# Editing a minibinder against a protein adenylyltransferase

The target is a protein adenylyltransferase from Methanobacteriaceae, possibly a single domain of it. Its site is helical and mixes hydrophobic side chains with charged and polar ones.

Target sequence: MNRELLLKVTQKLRNDERVIFAYLYGSAARGTMREDSDVDIAVFLESPENDPLLEAGISLELEQILDRSVDVRIINHAPAIFINQVLKDGILLISKDDRLRINFEVKNMNEYLDFLPIIKAYDKKRSERYGIG

Starting minibinder, 91 residues: SMTPEEKYERFEELDAEFRELAEEFAEVQKKAEESDDIEEKDELFLEALEIAQRMHSILRKMVEVDPENVEGLLHALMKAIFFLMDFLGLN

Folding the sequences together gives this model.
Amino acid sequence: MNRELLLKVTQKLRNDERVIFAYLYGSAARGTMREDSDVDIAVFLESPENDPLLEAGISLELEQILDRSVDVRIINHAPAIFINQVLKDGILLISKDDRLRINFEVKNMNEYLDFLPIIKAYDKKRSERYGIG
Amino acid sequence: SMTPEEKYERFEELDAEFRELAEEFAEVQKKAEESDDIEEKDELFLEALEIAQRMHSILRKMVEVDPENVEGLLHALMKAIFFLMDFLGLN
Repeated sequence: MNRELLLKVTQKLRNDERVIFAYLYGSAARGTMREDSDVDIAVFLESPENDPLLEAGISLELEQILDRSVDVRIINHAPAIFINQVLKDGILLISKDDRLRINFEVKNMNEYLDFLPIIKAYDKKRSERYGIG
Repeated sequence: SMTPEEKYERFEELDAEFRELAEEFAEVQKKAEESDDIEEKDELFLEALEIAQRMHSILRKMVEVDPENVEGLLHALMKAIFFLMDFLGLN
């Protein structure tokens, strides 16, 4: 995604009073985006309602700017596994409250770390495989 | 409530503790990557996980003292988590 479009998206999100922080993730963030790929954006909202119409609305506003498909995901209550995937490859687009964002990230890291021993025990029972999905 | 000087000193103590844990994690990671023994790798994974949990505990305390100066340490913990994810094939 070129710098001009990225700046326009960032500015739109910055001016959206509902959005506290947001990430670009997926193929666009990794630099592997194809012509027909969606632009994946994760948003943390001040007052999330987990309403599909809210996600669709924000997506449509950004699609008008990018002239391509945008998939917006509200992440306030997303699973820790998903949050850690976003953090792994994602790019922070805006952050209006760094304290809130950092606490959110640390909380999701803790939840993921608590989950890992359970995954390890299950994988050992099924297979002695090592380090492969 | 802490004075600015006390906060600085506390943050620096926690930073030093975190760095020691990060070095321990790196040593365990290297041993795990070099090992050909599945049971040894499993033991090293559990050791690395414990170290990562301690790194997280320190980071939480640092966020309570000064949340805006922890970005580098947050990144280091995330890299530790990614190693653990790769170990389990979750990436």

The site runs from target Asn84 to Lys124, and the binder faces it with helices 2 and 3 and the adjoining loops. All structures and effects on binding here come from computation, with no experiment behind them. Each trial is compared with the parent sequence, the leading design at that moment.

## L74K

What does lysine do in place of leucine in helix 3? Predicted affinity increases, and the edit is kept. Binder Leu74 lies against target Glu105 and Met109. Lys74 preserves both contacts and adds a salt bridge to Glu105, which probably outweighs its proximity to the positive target Arg101.

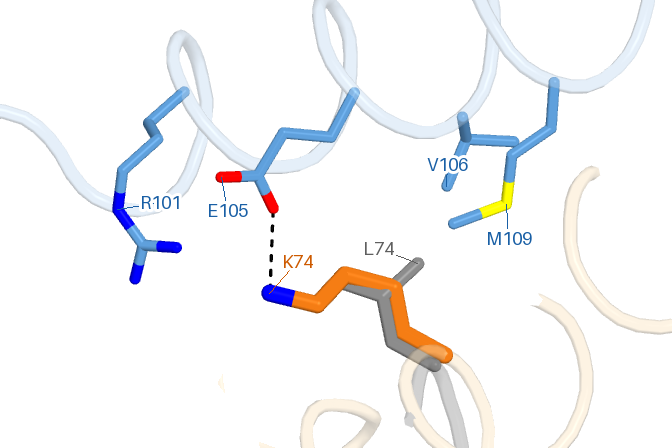
L74K beside target Arg101, Glu105, Val106 and Met109, with the old side chain gray, the new one orange and target residues blue. Here and below, any dashes link polar atoms that lie close in one sampled model; the text goes by what most predictions agree on, which may be fewer bonds.

## E71G

How does the binder fare with glycine in the loop before helix 3? The edit is predicted to be strongly deleterious and is dropped. Binder Glu71 forms a salt bridge with target Arg101 and touches Ile102, although it sits near the negative Glu105. With glycine, the binder cannot be placed reliably. Losing the bridge and loosening the loop could both contribute.

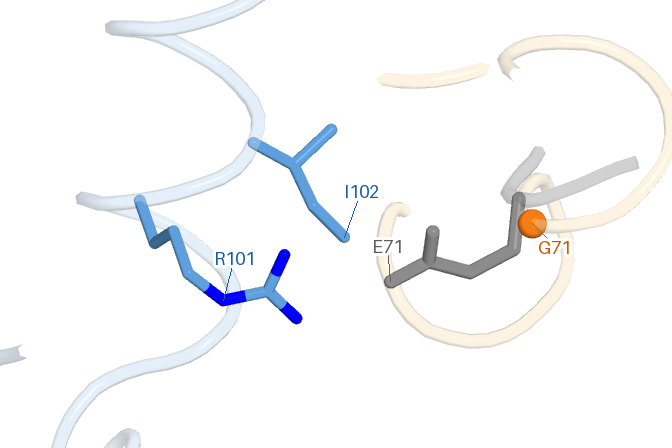
E71G with target Arg101 and Ile102.

## D42P

What follows when proline enters helix 2? The modelled interface deteriorates sharply, so the parent sequence stands. Binder Asp42 rests against target Lys120 and pairs with its charge, whereas the variant has no dependable binding geometry. Proline removes the charge and lacks a backbone amide hydrogen, so it may also disturb the helix.

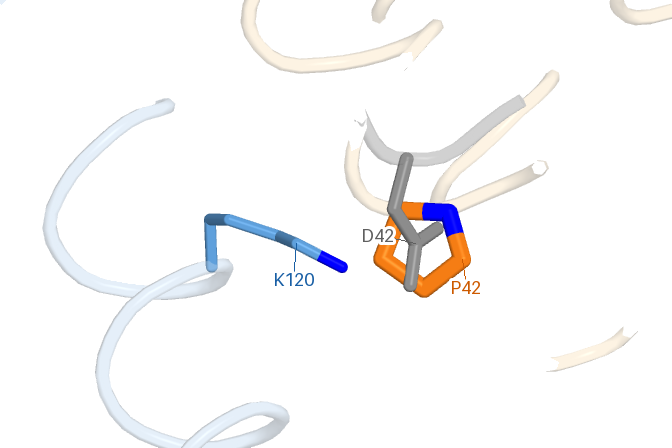
D42P with target Lys120.

## R10K + H56N + F82Y

What comes of one edit in each helix? The combination is superior by the score and is carried forward. Binder position 10 makes no lasting target contact with either side chain. Asn56, like histidine, hydrogen-bonds to the backbone of target Val106 and touches Asn110 and Leu113, but it loses the packing against Val106.

Binder Tyr82 still leans on target Lys88 and adds hydrogen bonds to the backbone of Leu87 and Lys88, which phenylalanine's ring cannot make. Binder Leu49 and Ala52 also reach target Leu113, and Arg60 reaches Val106. The tyrosine hydroxyl is a plausible contributor, but no edit is isolated.

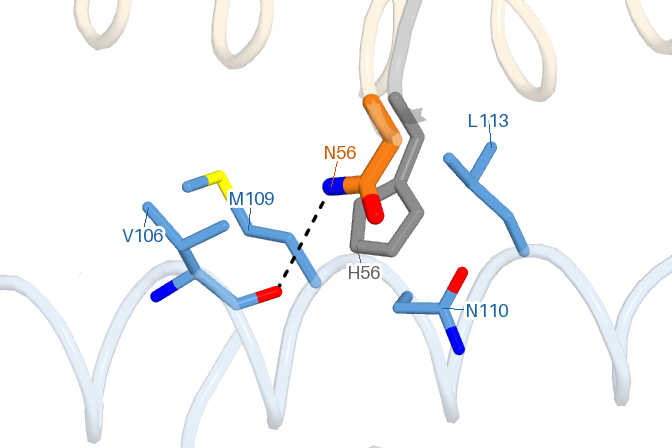
H56N with target Val106, Met109, Asn110 and Leu113.

## M78L

Does it matter whether methionine or leucine occupies this spot in helix 3? The swap is predicted to be neutral and is not adopted. Both side chains nestle against target Leu87 and Met109, so either seems to supply the hydrophobic surface needed.

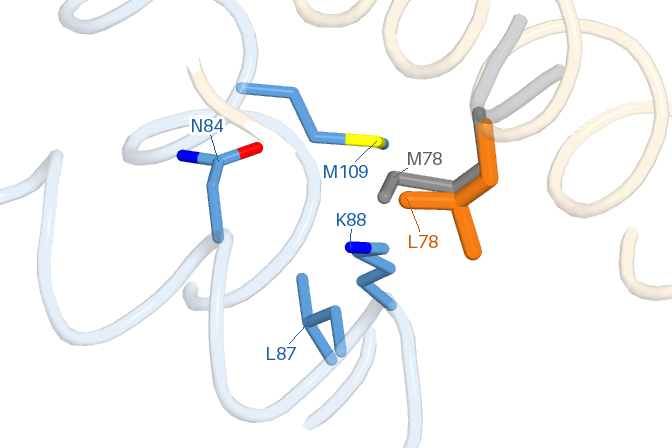
M78L with target Asn84, Leu87, Lys88 and Met109.

## R19N + L46D + N56H

What happens when histidine returns, along with edits in helices 1 and 2? The modelled interface improves, and this becomes the parent sequence. Binder position 19 stays out of steady contact with the target. Leu46 has no regular partner either, but Asp46 forms a salt bridge with target Lys120. Binder Asp42 trades its packing against that lysine for a backbone hydrogen bond.

Binder His56 recovers its packing against target Val106, while Leu49 and Ala52 draw back from Leu113. A second carboxylate beside Lys120 is an attractive explanation, though the three edits share the result.

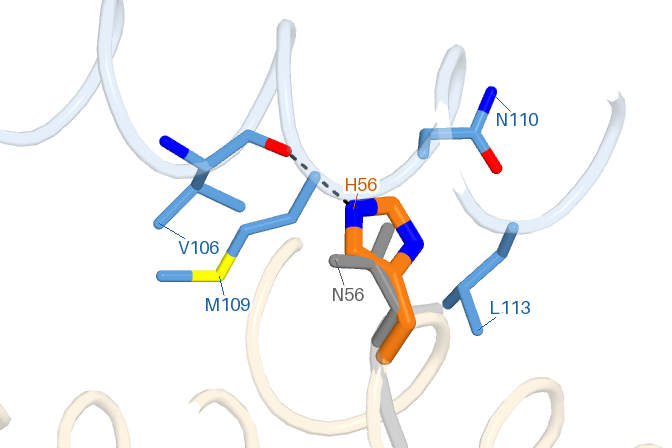
N56H with target Val106, Met109, Asn110 and Leu113.

## D42E + Q53M + R60D

How do three edits along helix 2 play out? Predicted affinity decreases steeply, and all are discarded. In the parent sequence, Asp42 holds target Lys120 by a salt bridge and a backbone hydrogen bond, while binder Gln53 and Arg60 only graze target Leu113 and Val106, respectively. The variant's position on the target is too uncertain to assign contacts. The longer acid at 42, the lost polarity at 53 or the reversed charge at 60 could be responsible.

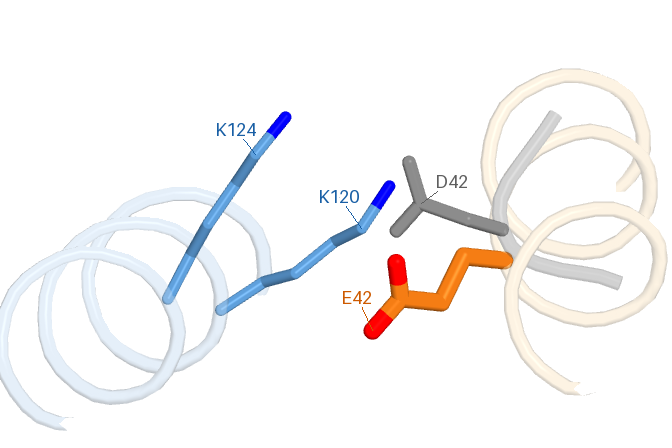
D42E with target Lys120 and Lys124, the variant laid onto the earlier design's pose.

## L49K + V63L

What about a lysine and a leucine in helix 2? The pair is far inferior by the score and is set aside. Binder Lys49 touches target Pro117 as leucine does, and Leu63 adds Val106 to valine's contact with Ile102. Binder Ala52 and Gln53 settle against target Leu113, which His56 loses, and Gln53 hydrogen-bonds to Asp114.

These contacts do not explain so large a drop. A charge beside nonpolar Pro117, or extra bulk at position 63, may be costly.

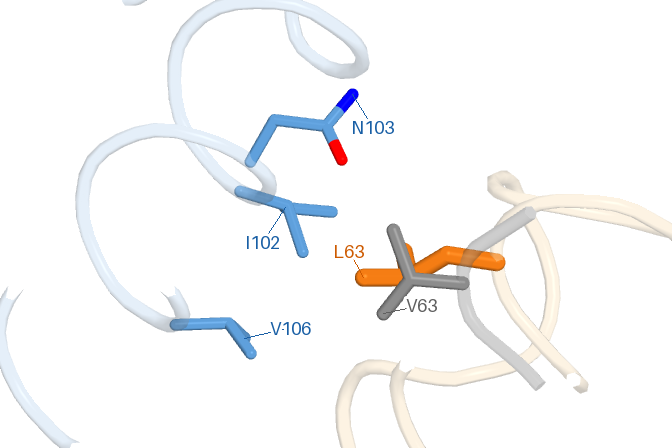
V63L with target Ile102, Asn103 and Val106.

## K74R

Are lysine and arginine interchangeable in helix 3? Arginine is predicted to be deleterious, so lysine stays. Binder Arg74 retains the salt bridge to target Glu105 and the packing against Glu105 and Met109, and it even avoids the close approach to Arg101. The contacts leave the loss unexplained, but positive charge alone is apparently not enough.

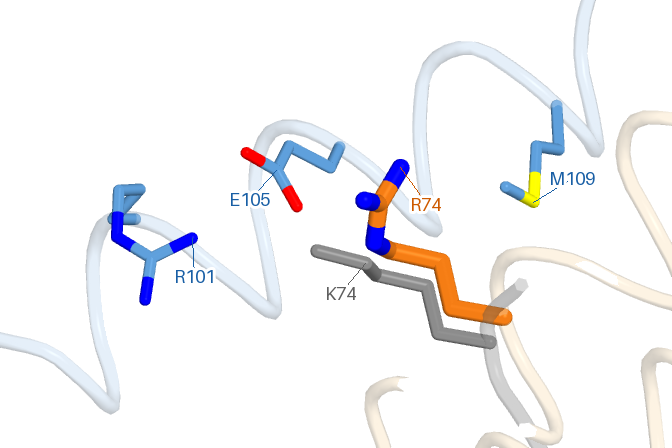
K74R with target Arg101, Glu105 and Met109.

## D46P + A52G

What is the effect of proline and glycine together in helix 2? Predicted affinity decreases, and neither is retained. Binder Pro46 merely brushes target Lys120, where aspartate makes a salt bridge, and Asp42 loses its backbone hydrogen bond to the same lysine. Gly52, like alanine, scarcely meets target Leu113. The weaker hold on Lys120 may matter, and both new residues also tend to destabilize helices.

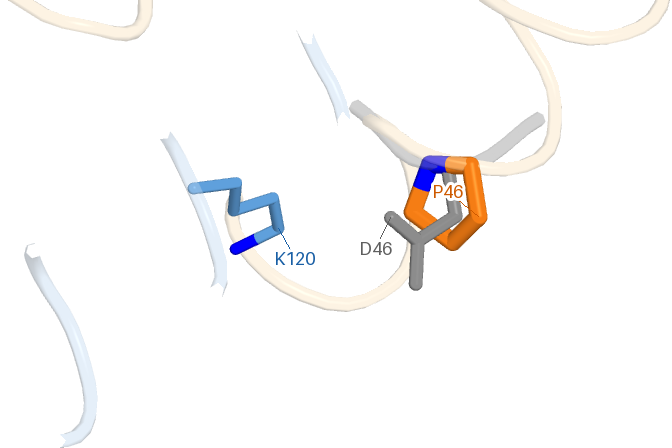
D46P with target Lys120.

## L90I

Does moving a methyl branch in the C-terminal loop make a difference? Predicted affinity is essentially unchanged, and the parent sequence remains. Leucine and isoleucine at binder position 90 both touch target Ile119, suggesting that this contact tolerates either shape.

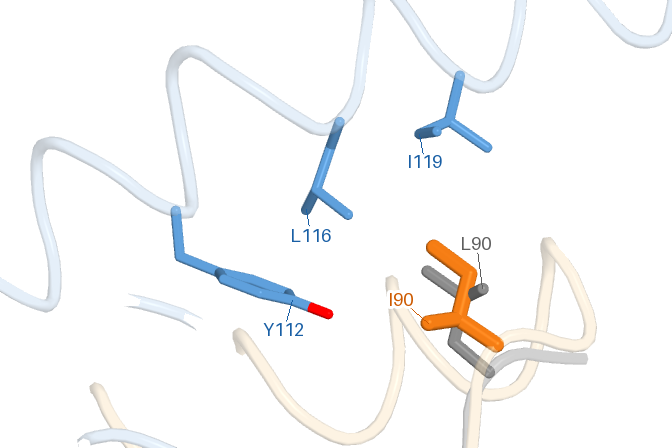
L90I with target Tyr112, Leu116 and Ile119.

## F45Y + A52V

How does helix 2 respond to two slightly larger side chains? The modelled interface deteriorates, and the pair is rejected. Binder Tyr45 lies along target Lys120 as phenylalanine does, with no new hydrogen bond. Val52 presses on target Leu113, which alanine only skims, but binder Leu88 loses target Leu116. Added bulk may shift the fit, though either edit could be the cause.

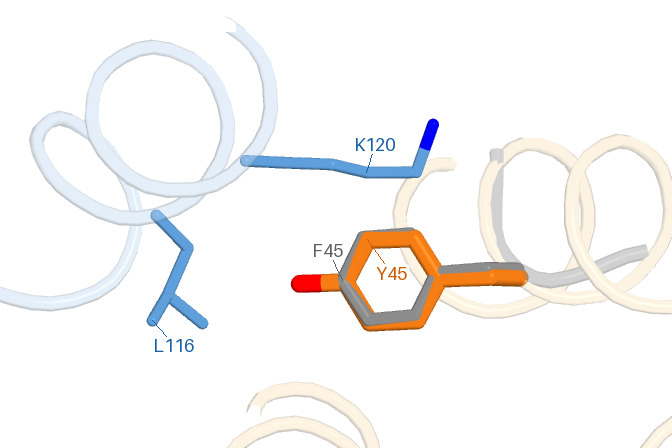
F45Y with target Leu116 and Lys120.

## P67V

What does valine do in the loop between helices 2 and 3? The edit is predicted to be beneficial and joins the parent sequence. Binder Pro67 touches target Arg99, while Val67 touches both Arg99 and Ile102. The gain plausibly comes from covering more of that hydrophobic isoleucine, although freeing the backbone from proline's ring may also help.

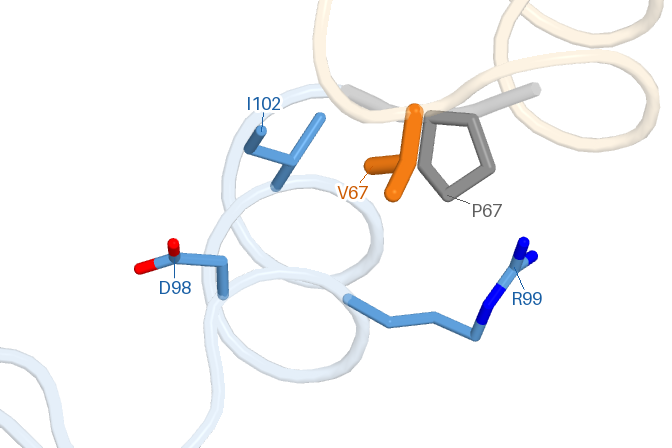
P67V with target Asp98, Arg99 and Ile102.

## M78L + M85A

What if two methionines in helix 3 are replaced at once? Predicted affinity increases, and both edits are kept. Binder Leu78 maintains the contacts with target Leu87 and Met109, and Ala85 still touches Tyr112. Binder Tyr82 loses its hydrogen bond to the backbone of target Lys88, so the contacts offer no clear reason for the gain. The earlier neutral result for M78L points toward the smaller residue at 85, but that trial used a different parent sequence.

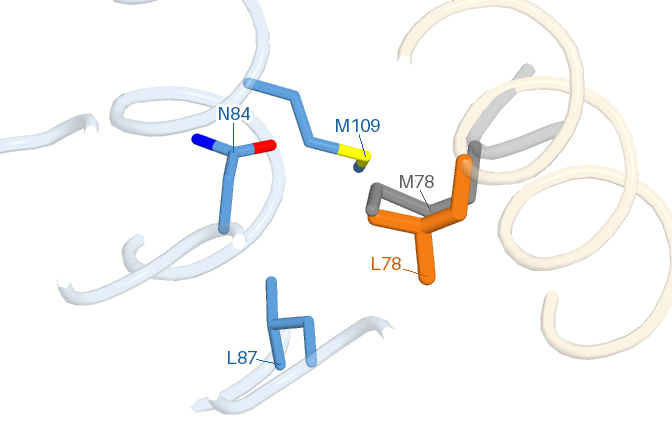
M78L with target Asn84, Leu87 and Met109.

## H56R + L78M + A85R

Where do two arginines and a restored methionine lead? The variant is greatly inferior by the score and goes no further. Binder His56 hydrogen-bonds to target Asn110 and the backbone of Val106. Arg56 instead bonds to the backbone of Asn110, touches Leu113 and forms a salt bridge with Asp114. Met78 keeps leucine's partners, Arg85 adds a hydrogen bond to target Tyr112, and Tyr82 gains one to the backbone of Leu87.

Meanwhile, binder Val63 loses target Ile102, and Leu88 loses Leu116. The long arginines may gain polar contacts at the expense of hydrophobic packing, though their effects cannot be separated.

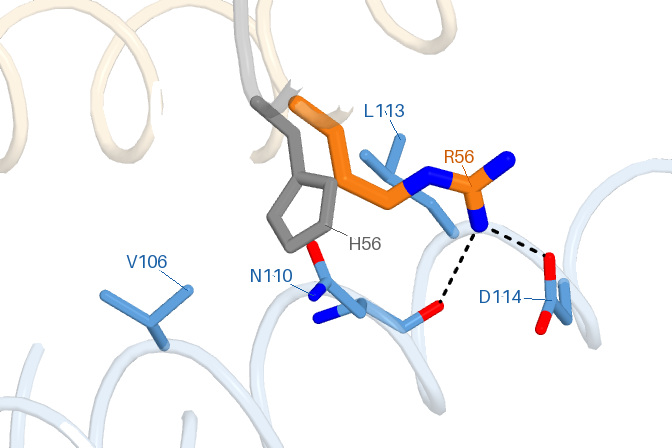
H56R with target Val106, Asn110, Leu113 and Asp114.

## L84F

How does an aromatic ring compare with leucine in helix 3? Predicted affinity decreases markedly, and leucine stays. Binder Leu84 meets target Leu116, while Phe84 meets both Leu116 and Leu113. Binder Leu49 gains those two partners as well, and Glu71 gains target Ile102. However, binder Val63 and Val70 lose Ile102, and Ile81 loses Leu113. Such distant changes suggest that the ring wedges the binder into a poorer overall fit.

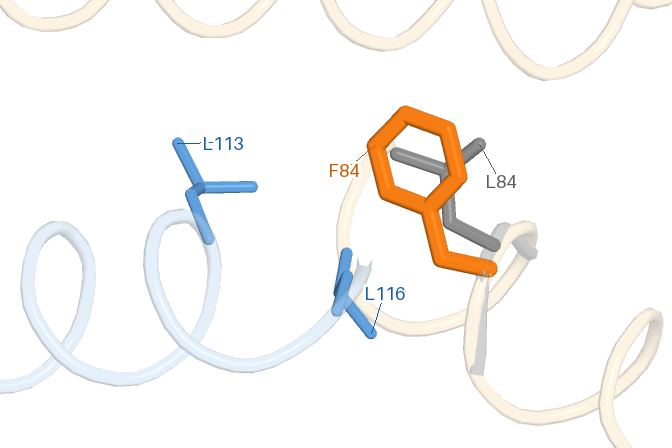
L84F with target Leu113 and Leu116.

## What this target wants from a binder

The best design carries R10K + R19N + L46D + P67V + L74K + M78L + F82Y + M85A. It is far superior to the start by the score, and its interface is predicted with confidence.

Final sequence: SMTPEEKYEKFEELDAEFNELAEEFAEVQKKAEESDDIEEKDELFDEALEIAQRMHSILRKMVEVDVENVEGLKHALLKAIYFLADFLGLN

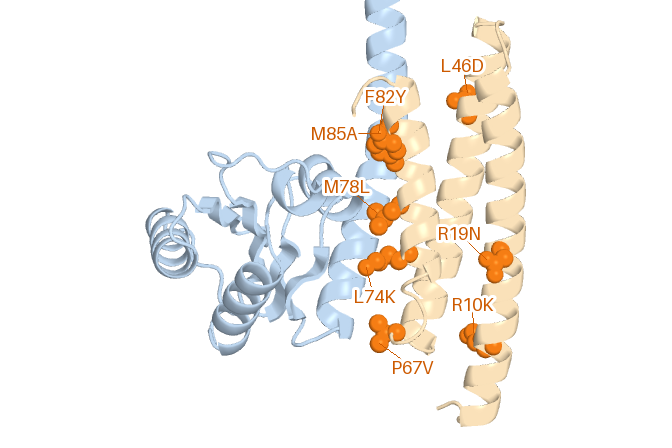
The final complex, with the target pale blue, the binder pale orange and side chains that differ from the start as orange spheres.

The predictions favor a hydrophobic center built from modestly sized side chains. Binder Leu77, Leu78 and Ile81 gather around target Met109, while Leu84, Leu88 and Leu90 cover Leu116 and Ile119. Binder Val63, Val67 and Val70 surround target Ile102, with Leu59 on Val106, Leu49 on Pro117 and a small Ala85 against Tyr112. Methionine also serves at 78, and isoleucine at 90.

Around that center, the predictions favor matched charges: binder Asp42 and Asp46 for target Lys120, Glu71 for Arg101, and Lys74 for Glu105. Binder Phe45 and Tyr82 lay their rings against target Lys120 and Lys88, respectively. Position 56 appears to suit histidine or asparagine, both of which hydrogen-bond to the backbone of target Val106.

The predictions disfavor proline at binder position 42, glycine at 71, arginine at 74 and phenylalanine at 84. Proline at 46, lysine at 49 and arginines at 56 and 85 are suspect, though tested only in combinations. Extra contacts at one spot often accompany losses at another, so the modelled interface is best judged as a whole.